User: The target is the ribonuclease P protein component from Geobacteraceae.

Target sequence: MSRPEHPNSFPKSLRLRKRRDYLSVNQQGQRVTASHFIVIRRDCPGSAVRIGITASKKVGGAVVRNRIKRFVRECSRLHKEWFQQADYSLIARSSAARLDFAGVCRDLQRALQKLQAHHG

Starting nanobody, numbered sequentially along the chain: EVQLVESGGGLVQPGGSLRLSCAASGFTFSDYGMAWFRQAPGKEREGVSGIFAGTGNTYYADSVKGRFTISSDNAKNTVYLQMNSLRPEDTAVYYCARADIYGYPSLDPEDYDYWGKGTLVTVSS

Predicted complex (target, then binder):
């Protein structure tokens, strides 16, 4: 008996959780830098999408970093079609601290579109 | 507590060589990127070279490629910078730094959260 997932949830299976997996993506993946985010993609053919989210200490204190991470998670849930079968590391830079949700989504979309252009 | 202690700086003639060391403690060394930065008087701190201790992957600023080599000894939690063919423009205080985000190649000081006190390198006749 399967339980339905919430339509816009960010389940554990979509999360890049372990430090070594972050290191692998960050060291081996293709990087694009937008105005406020760094996005790194490592293709994993046949694998599910996994998304890791990091906020640099320069983004701000814990409250600010958690808010930006929440915006990134929500944006990723709402726009799953932006992601291909790959591991992604999404890294907020200091300038992301001033963004609202719409600003986060615009910058992530720009970065993800640049990555797709390089693949295709 | 994270500690980074640089050594090996000194006075050297143009064309000479120096080897810098950075002894690291207080964290799992193989999980982090480490880098050397330098700052000359009146200039901004700039990235020189970096290494991911767990994989051995390295990267370099264009100004030092072919002259400088970064390496690590993971058993000693130590990063090295071998500097050859030194020039007067390499004169600076050299800093060891640890990345504040997981291990992507970066020579941007914003991406590093722990810094040593630095070691002075002077290239002069």
């Amino acid at each position: 008996m399967s339980r339905p997932e919430h339509p816009n949830s960010f389940p554990k299976s979509l999360r890049l959780r372990k430090r070594r997996d972050y290191l692998s993506v960050n060291q081996q993946g293709q990087r694009v830098t937008a105005s406020h985010f760094i996005v790194i993609r490592r293709d994993c053919p046949g694998s599910a999408v996994r998304i890791g989210i990091t906020a640099s200490k320069k983004v701000g204190g814990a409250v600010v970093r958690n808010r930006i991470k929440r915006f990134v998670r929500e944006c990723s849930r709402l726009h799953k079609e932006w992601f291909q079968q790959a591991d992604y590391s999404l890294i907020a830079r200091s300038s992301a601290a001033r963004l609202d949700f719409a600003g986060v989504c615009r910058d992530l979309q720009r970065a993800l579109q640049k990555l797709q252009a390089h693949h295709g | 507590e994270v500690q980074l202690v640089e050594s090996g700086g000194g006075l050297v003639q143009p064309g000479g060589s120096l080897r810098l060391s950075c002894a690291a403690s207080g964290f799992t060394f193989s999980d982090y990127g480490m880098a050397w930065f330098r700052q000359a008087p009146g200039k901004e701190r700039e990235g020189v070279s970096g290494i991911f201790a767990g994989t051995g992957n390295t990267y370099y600023a264009d100004s030092v490629k072919g002259r400088f080599t970064i390496s690590s000894d993971n058993a000693k939690n130590t990063v090295y910078l071998q500097m050859n063919s030194l020039r007067p423009e390499d004169t600076a205080v050299y800093y060891c730094a640890r990345a504040d985000i997981y291990g992507y190649p970066s020579l941007d000081p914003e991406d590093y959260d722990y810094w040593g006190k630095g070691t002075l390198v002077t290239v002069s006749s």

Expert: Every structure here, and every gain, loss or tie in binding, is a computed estimate rather than a measurement.

User: What does Y102I + P105V do in the binder's CDR3?

Expert: Predicted binding is improved, and this mutant becomes the current lead. The starting nanobody has no reliably modelled placement. Now Ile102 rests against the target's helical Arg19, Tyr22 and Leu23, with a backbone hydrogen bond to Asn26, while Val105's backbone bonds to target Arg31. Isoleucine plausibly suits that greasy patch, and replacing proline frees a backbone NH, but neither change can be credited alone.

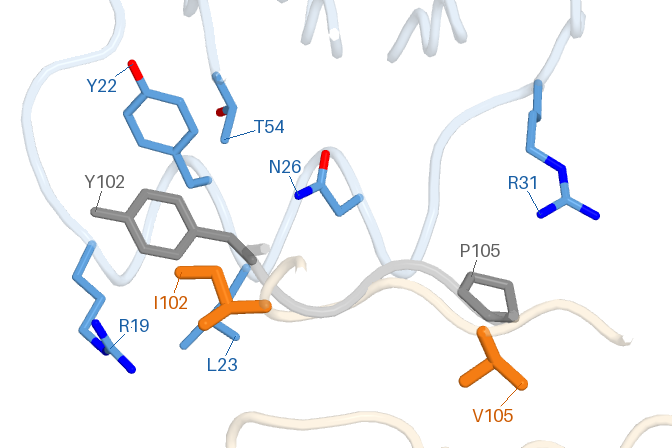
Y102I + P105V near Arg19, Tyr22, Leu23 and Arg31, with old side chains gray, new ones orange and target residues blue. Only one of the repeated predictions is pictured each time, with dashes for its possible hydrogen bonds; the text goes by what most predictions agree on, which may be fewer bonds.

User: What about P109D, further along CDR3?

Expert: Predicted binding is essentially unchanged, so the lead stays. Pro109 only grazes target Lys58. Aspartate bonds to it through the backbone but forms no salt bridge, so the added charge seems to go unused.

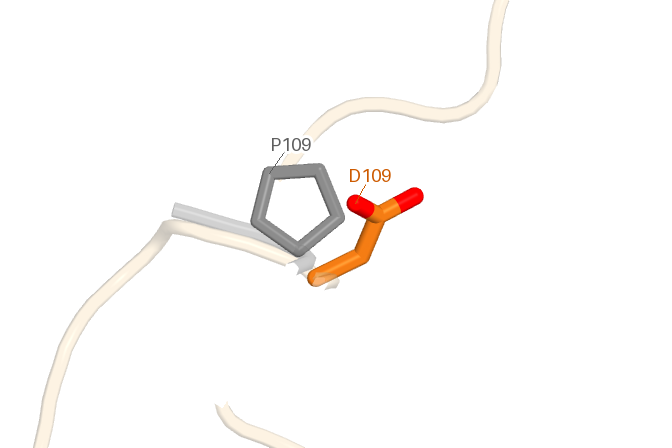
P109D, with no target residue near enough to be drawn.

User: And Y104Q, in the same loop?

Expert: It scores below the current lead. Tyr104 hydrogen-bonds to target Arg31 and lies against Arg31, Ile38 and Ile40 on the strands. Glutamine makes only glancing contacts. Binder Asp111 gains a salt bridge to Arg31, which apparently cannot replace the ring's broad surface.

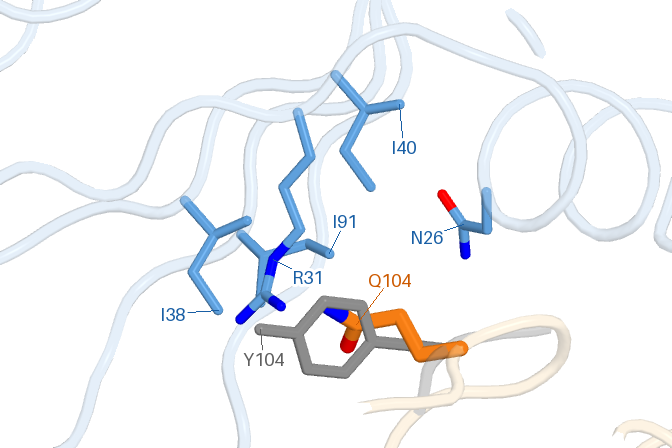
Y104Q beside target Arg31, Ile38, Ile40 and Ile91.

User: How does D111Y fare, also in CDR3?

Expert: Predicted binding improves, making this the current lead. Asp111 hardly reaches the target, whereas tyrosine leans on its Ile38 and hydrogen-bonds to its Arg93. Binder Phe52 gains contact with Leu23, and binder Glu110 with Lys58 and Ser94. The wider contact probably outweighs a lost salt bridge between binder Asp108 and Arg93.

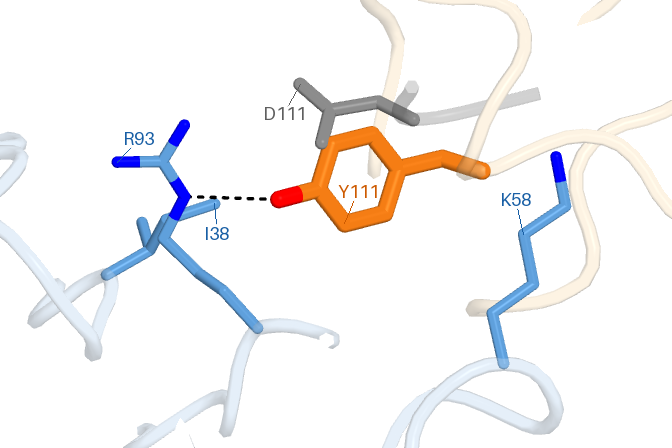
D111Y with target Ile38, Lys58 and Arg93.

User: What happens with I102E?

Expert: Predicted binding is reduced. Glutamate keeps the backbone bond to target Asn26 and forms a salt bridge with Arg19, but gives up isoleucine's packing against Arg19, Tyr22 and Leu23. Binder Tyr32 also loses its hydrogen bond to Arg19, though Asp100 gains contact with target Lys57. Nonpolar coverage seems worth more here than charge pairing.

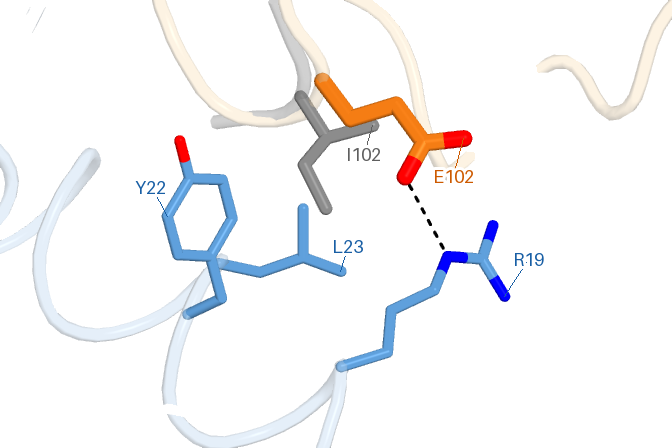
I102E facing target Arg19, Tyr22 and Leu23.

User: And its neighbor, with G103F?

Expert: This mutant scores below the lead. Phenylalanine retains glycine's backbone bond to target Gln27 and settles against Arg19, Tyr22 and Leu23. However, binder Ile102 loses Arg19 and Tyr22, and Tyr32 loses its bond to Arg19. Despite new contacts elsewhere, including the restored Asp108 salt bridge, the ring appears to displace a better arrangement.

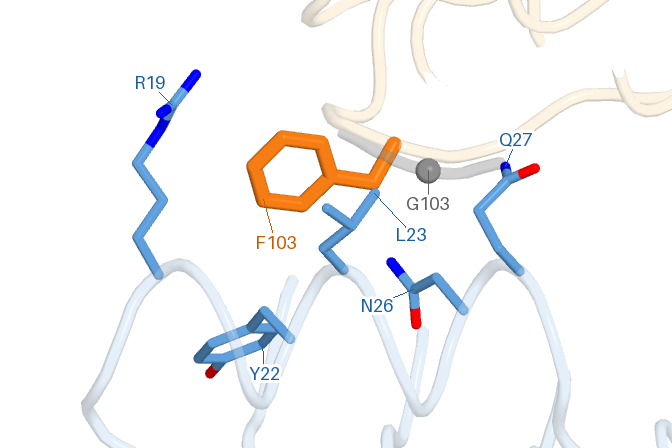
G103F among target Arg19, Tyr22, Leu23, Asn26 and Gln27.

User: In CDR1, what does D31M do?

Expert: It reduces predicted binding. Binder Asp31 forms a salt bridge with target Arg19 and touches Leu23. Methionine only skims both, and binder Ile102 loses contact with Tyr22. The missing negative charge is a likely cause.

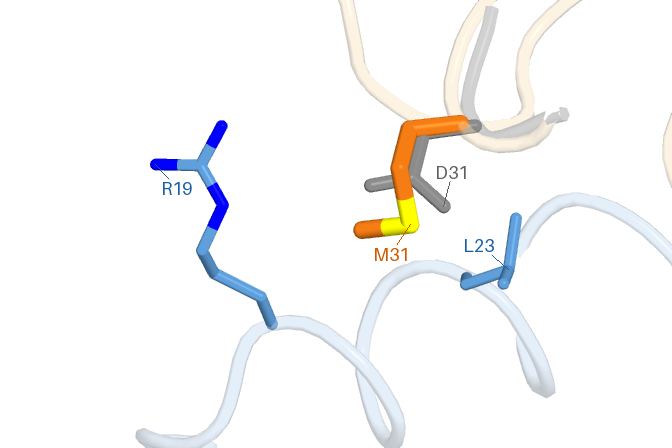
D31M next to target Arg19 and Leu23.

User: How does I102D compare with the lead?

Expert: It scores below it. Aspartate makes a salt bridge with target Arg19, still touches Arg19 and Leu23, and keeps the backbone bond to Asn26, but leaves Tyr22. Binder Thr55 gains contact with Gln27. Both acids lose Tyr22, suggesting this position needs a hydrophobic side chain spanning the patch.

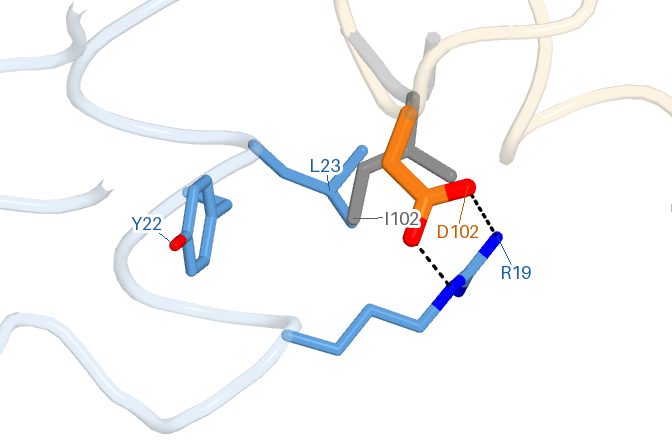
I102D against target Arg19, Tyr22 and Leu23.

User: And D31N?

Expert: Predicted binding is reduced. Asparagine is about aspartate's size, yet loses the salt bridge to target Arg19 and most contact with Leu23. Binder Tyr32's bond to Arg19 goes too. Alongside methionine, this points to the charge itself mattering.

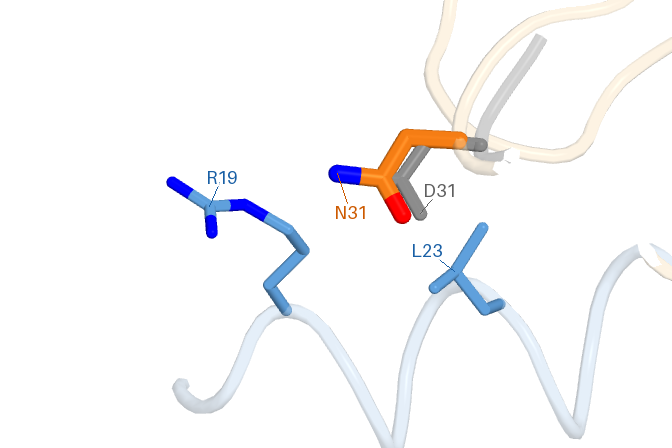
D31N beside target Arg19 and Leu23.

User: What about F52E, in CDR2?

Expert: This mutant scores above the current lead and replaces it. Phe52 lies against target Leu23 and Gln27. Glutamate lets go of Leu23 but stays against Gln27 and hydrogen-bonds to it, while binder Thr55 also comes into contact with Gln27. A carboxylate probably suits that polar amide better than a ring does.

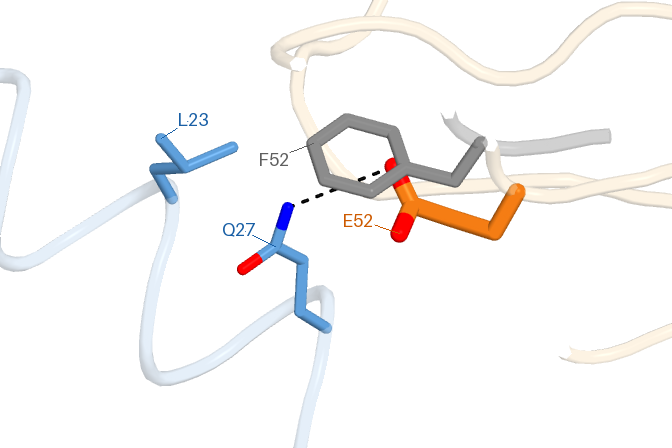
F52E with target Leu23 and Gln27.

User: What does Y104F do?

Expert: Predicted binding is improved, and it becomes the current lead. Both rings cover target Arg31, Ile38, Ile40 and Ile91, and binder Tyr111 loses its hydrogen bond to Arg93, so the contacts do not explain the gain. Tyr104 makes no hydrogen bond to the target in the preceding lead, so shedding its hydroxyl may suit this mostly nonpolar surface.

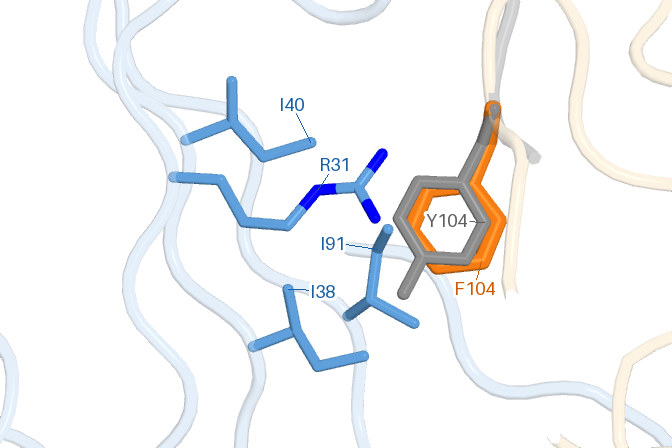
Y104F over target Arg31, Ile38, Ile40 and Ile91.

User: And E110M, in CDR3?

Expert: Predicted binding stays about level, and the change is not kept. Glu110 touches target Lys58 and Ser94 and hydrogen-bonds to Ser94's side chain and backbone. Methionine trades these for packing against Arg93 and Ser94, keeping the backbone bond to Lys58. The exchange appears roughly even.

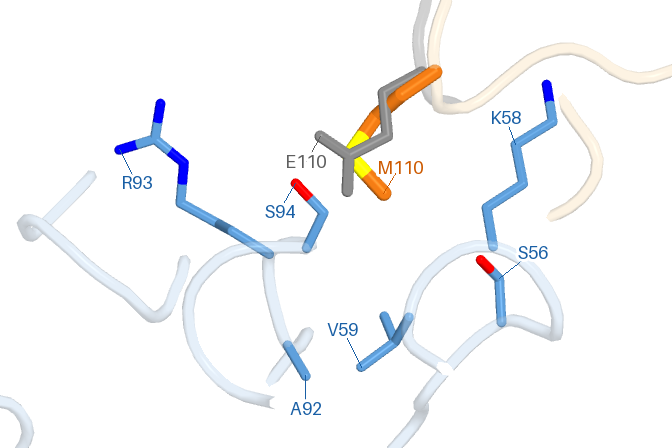
E110M near target Lys58, Ala92, Arg93 and Ser94.

User: How about T55S, in CDR2?

Expert: It scores about the same, leaving the lead in place. Serine touches target Gln27 as threonine does, and binder Asn57 adds a hydrogen bond to Gln27's backbone. Threonine's methyl group seems dispensable.

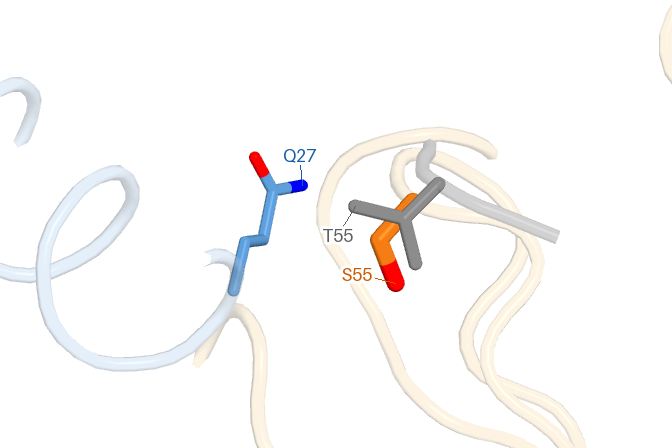
T55S beside target Gln27.

User: What happens with G103S?

Expert: Predicted binding is sharply reduced, and the complex can no longer be modelled with confidence. In the lead, Gly103 only brushes target Leu23, Asn26 and Gln27. Since phenylalanine also does worse here, the loop may need glycine's small size or backbone freedom, though the contacts do not show why serine is so disruptive.

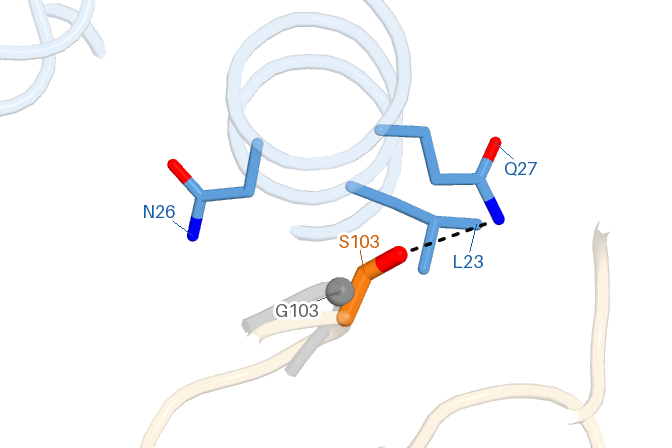
G103S near target Leu23, Asn26 and Gln27.

User: And I101W + E110W, both in CDR3?

Expert: This mutant scores far below the lead, with no dependable placement on the target. In the lead, Ile101 sits against target Thr54 and Ile91, and Glu110 engages Lys58 and Ser94. Tryptophan may be too bulky at either site or both, but the pair cannot be separated.

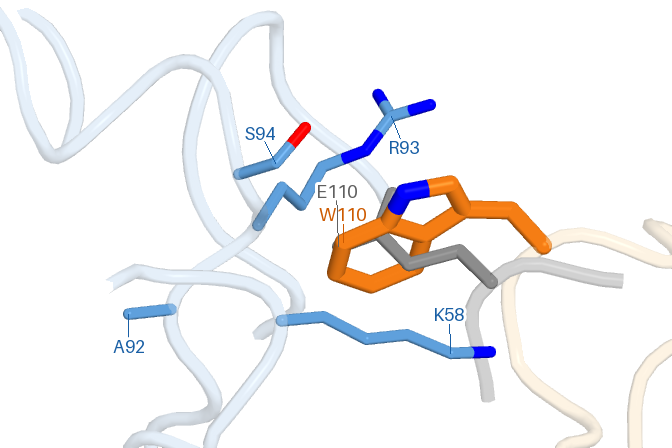
E110W with target Lys58, Ala92, Arg93 and Ser94.

User: Which design is best overall?

Expert: The one carrying F52E + Y102I + Y104F + P105V + D111Y. It scores far above the start, with a confidently predicted interface.

Final sequence: EVQLVESGGGLVQPGGSLRLSCAASGFTFSDYGMAWFRQAPGKEREGVSGIEAGTGNTYYADSVKGRFTISSDNAKNTVYLQMNSLRPEDTAVYYCARADIIGFVSLDPEYYDYWGKGTLVTVSS

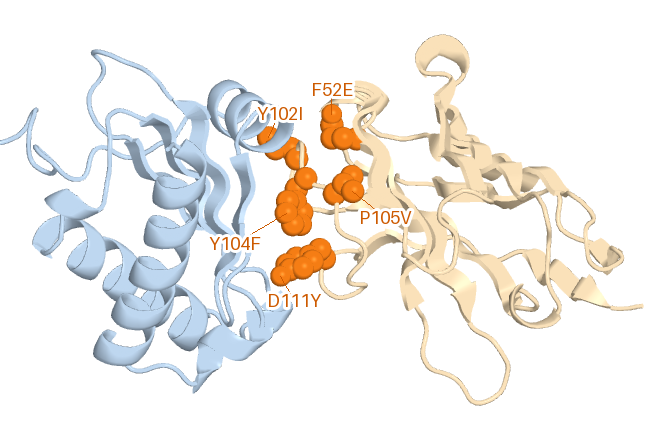
The whole final complex, with the target pale blue, the binder pale orange and side chains that differ from the start as orange spheres.

User: What does this target want from a binder?

Expert: The predictions favor a hydrophobic CDR3 spanning two surfaces. Binder Ile102 covers the target's helical Arg19, Tyr22 and Leu23. Phe104 covers Arg31, Ile38, Ile40 and Ile91 on the strands, joined by Ile101 against Thr54 and Ile91 and by Tyr111 against Ile38. Between the two patches they favor glycine at binder position 103, while Val105 contributes a backbone bond.

Around that core, they favor acids with specific partners: binder Asp31 for target Arg19, and Glu52 for Gln27. Binder positions 55, 109 and 110 tolerate serine, aspartate and methionine respectively.

They disfavor acids at 102, glutamine at 104, removing the charge at 31, replacing Gly103, and paired tryptophans at 101 and 110. Although the target is rich in positive charge, a new salt bridge is not predicted to repay lost hydrophobic packing.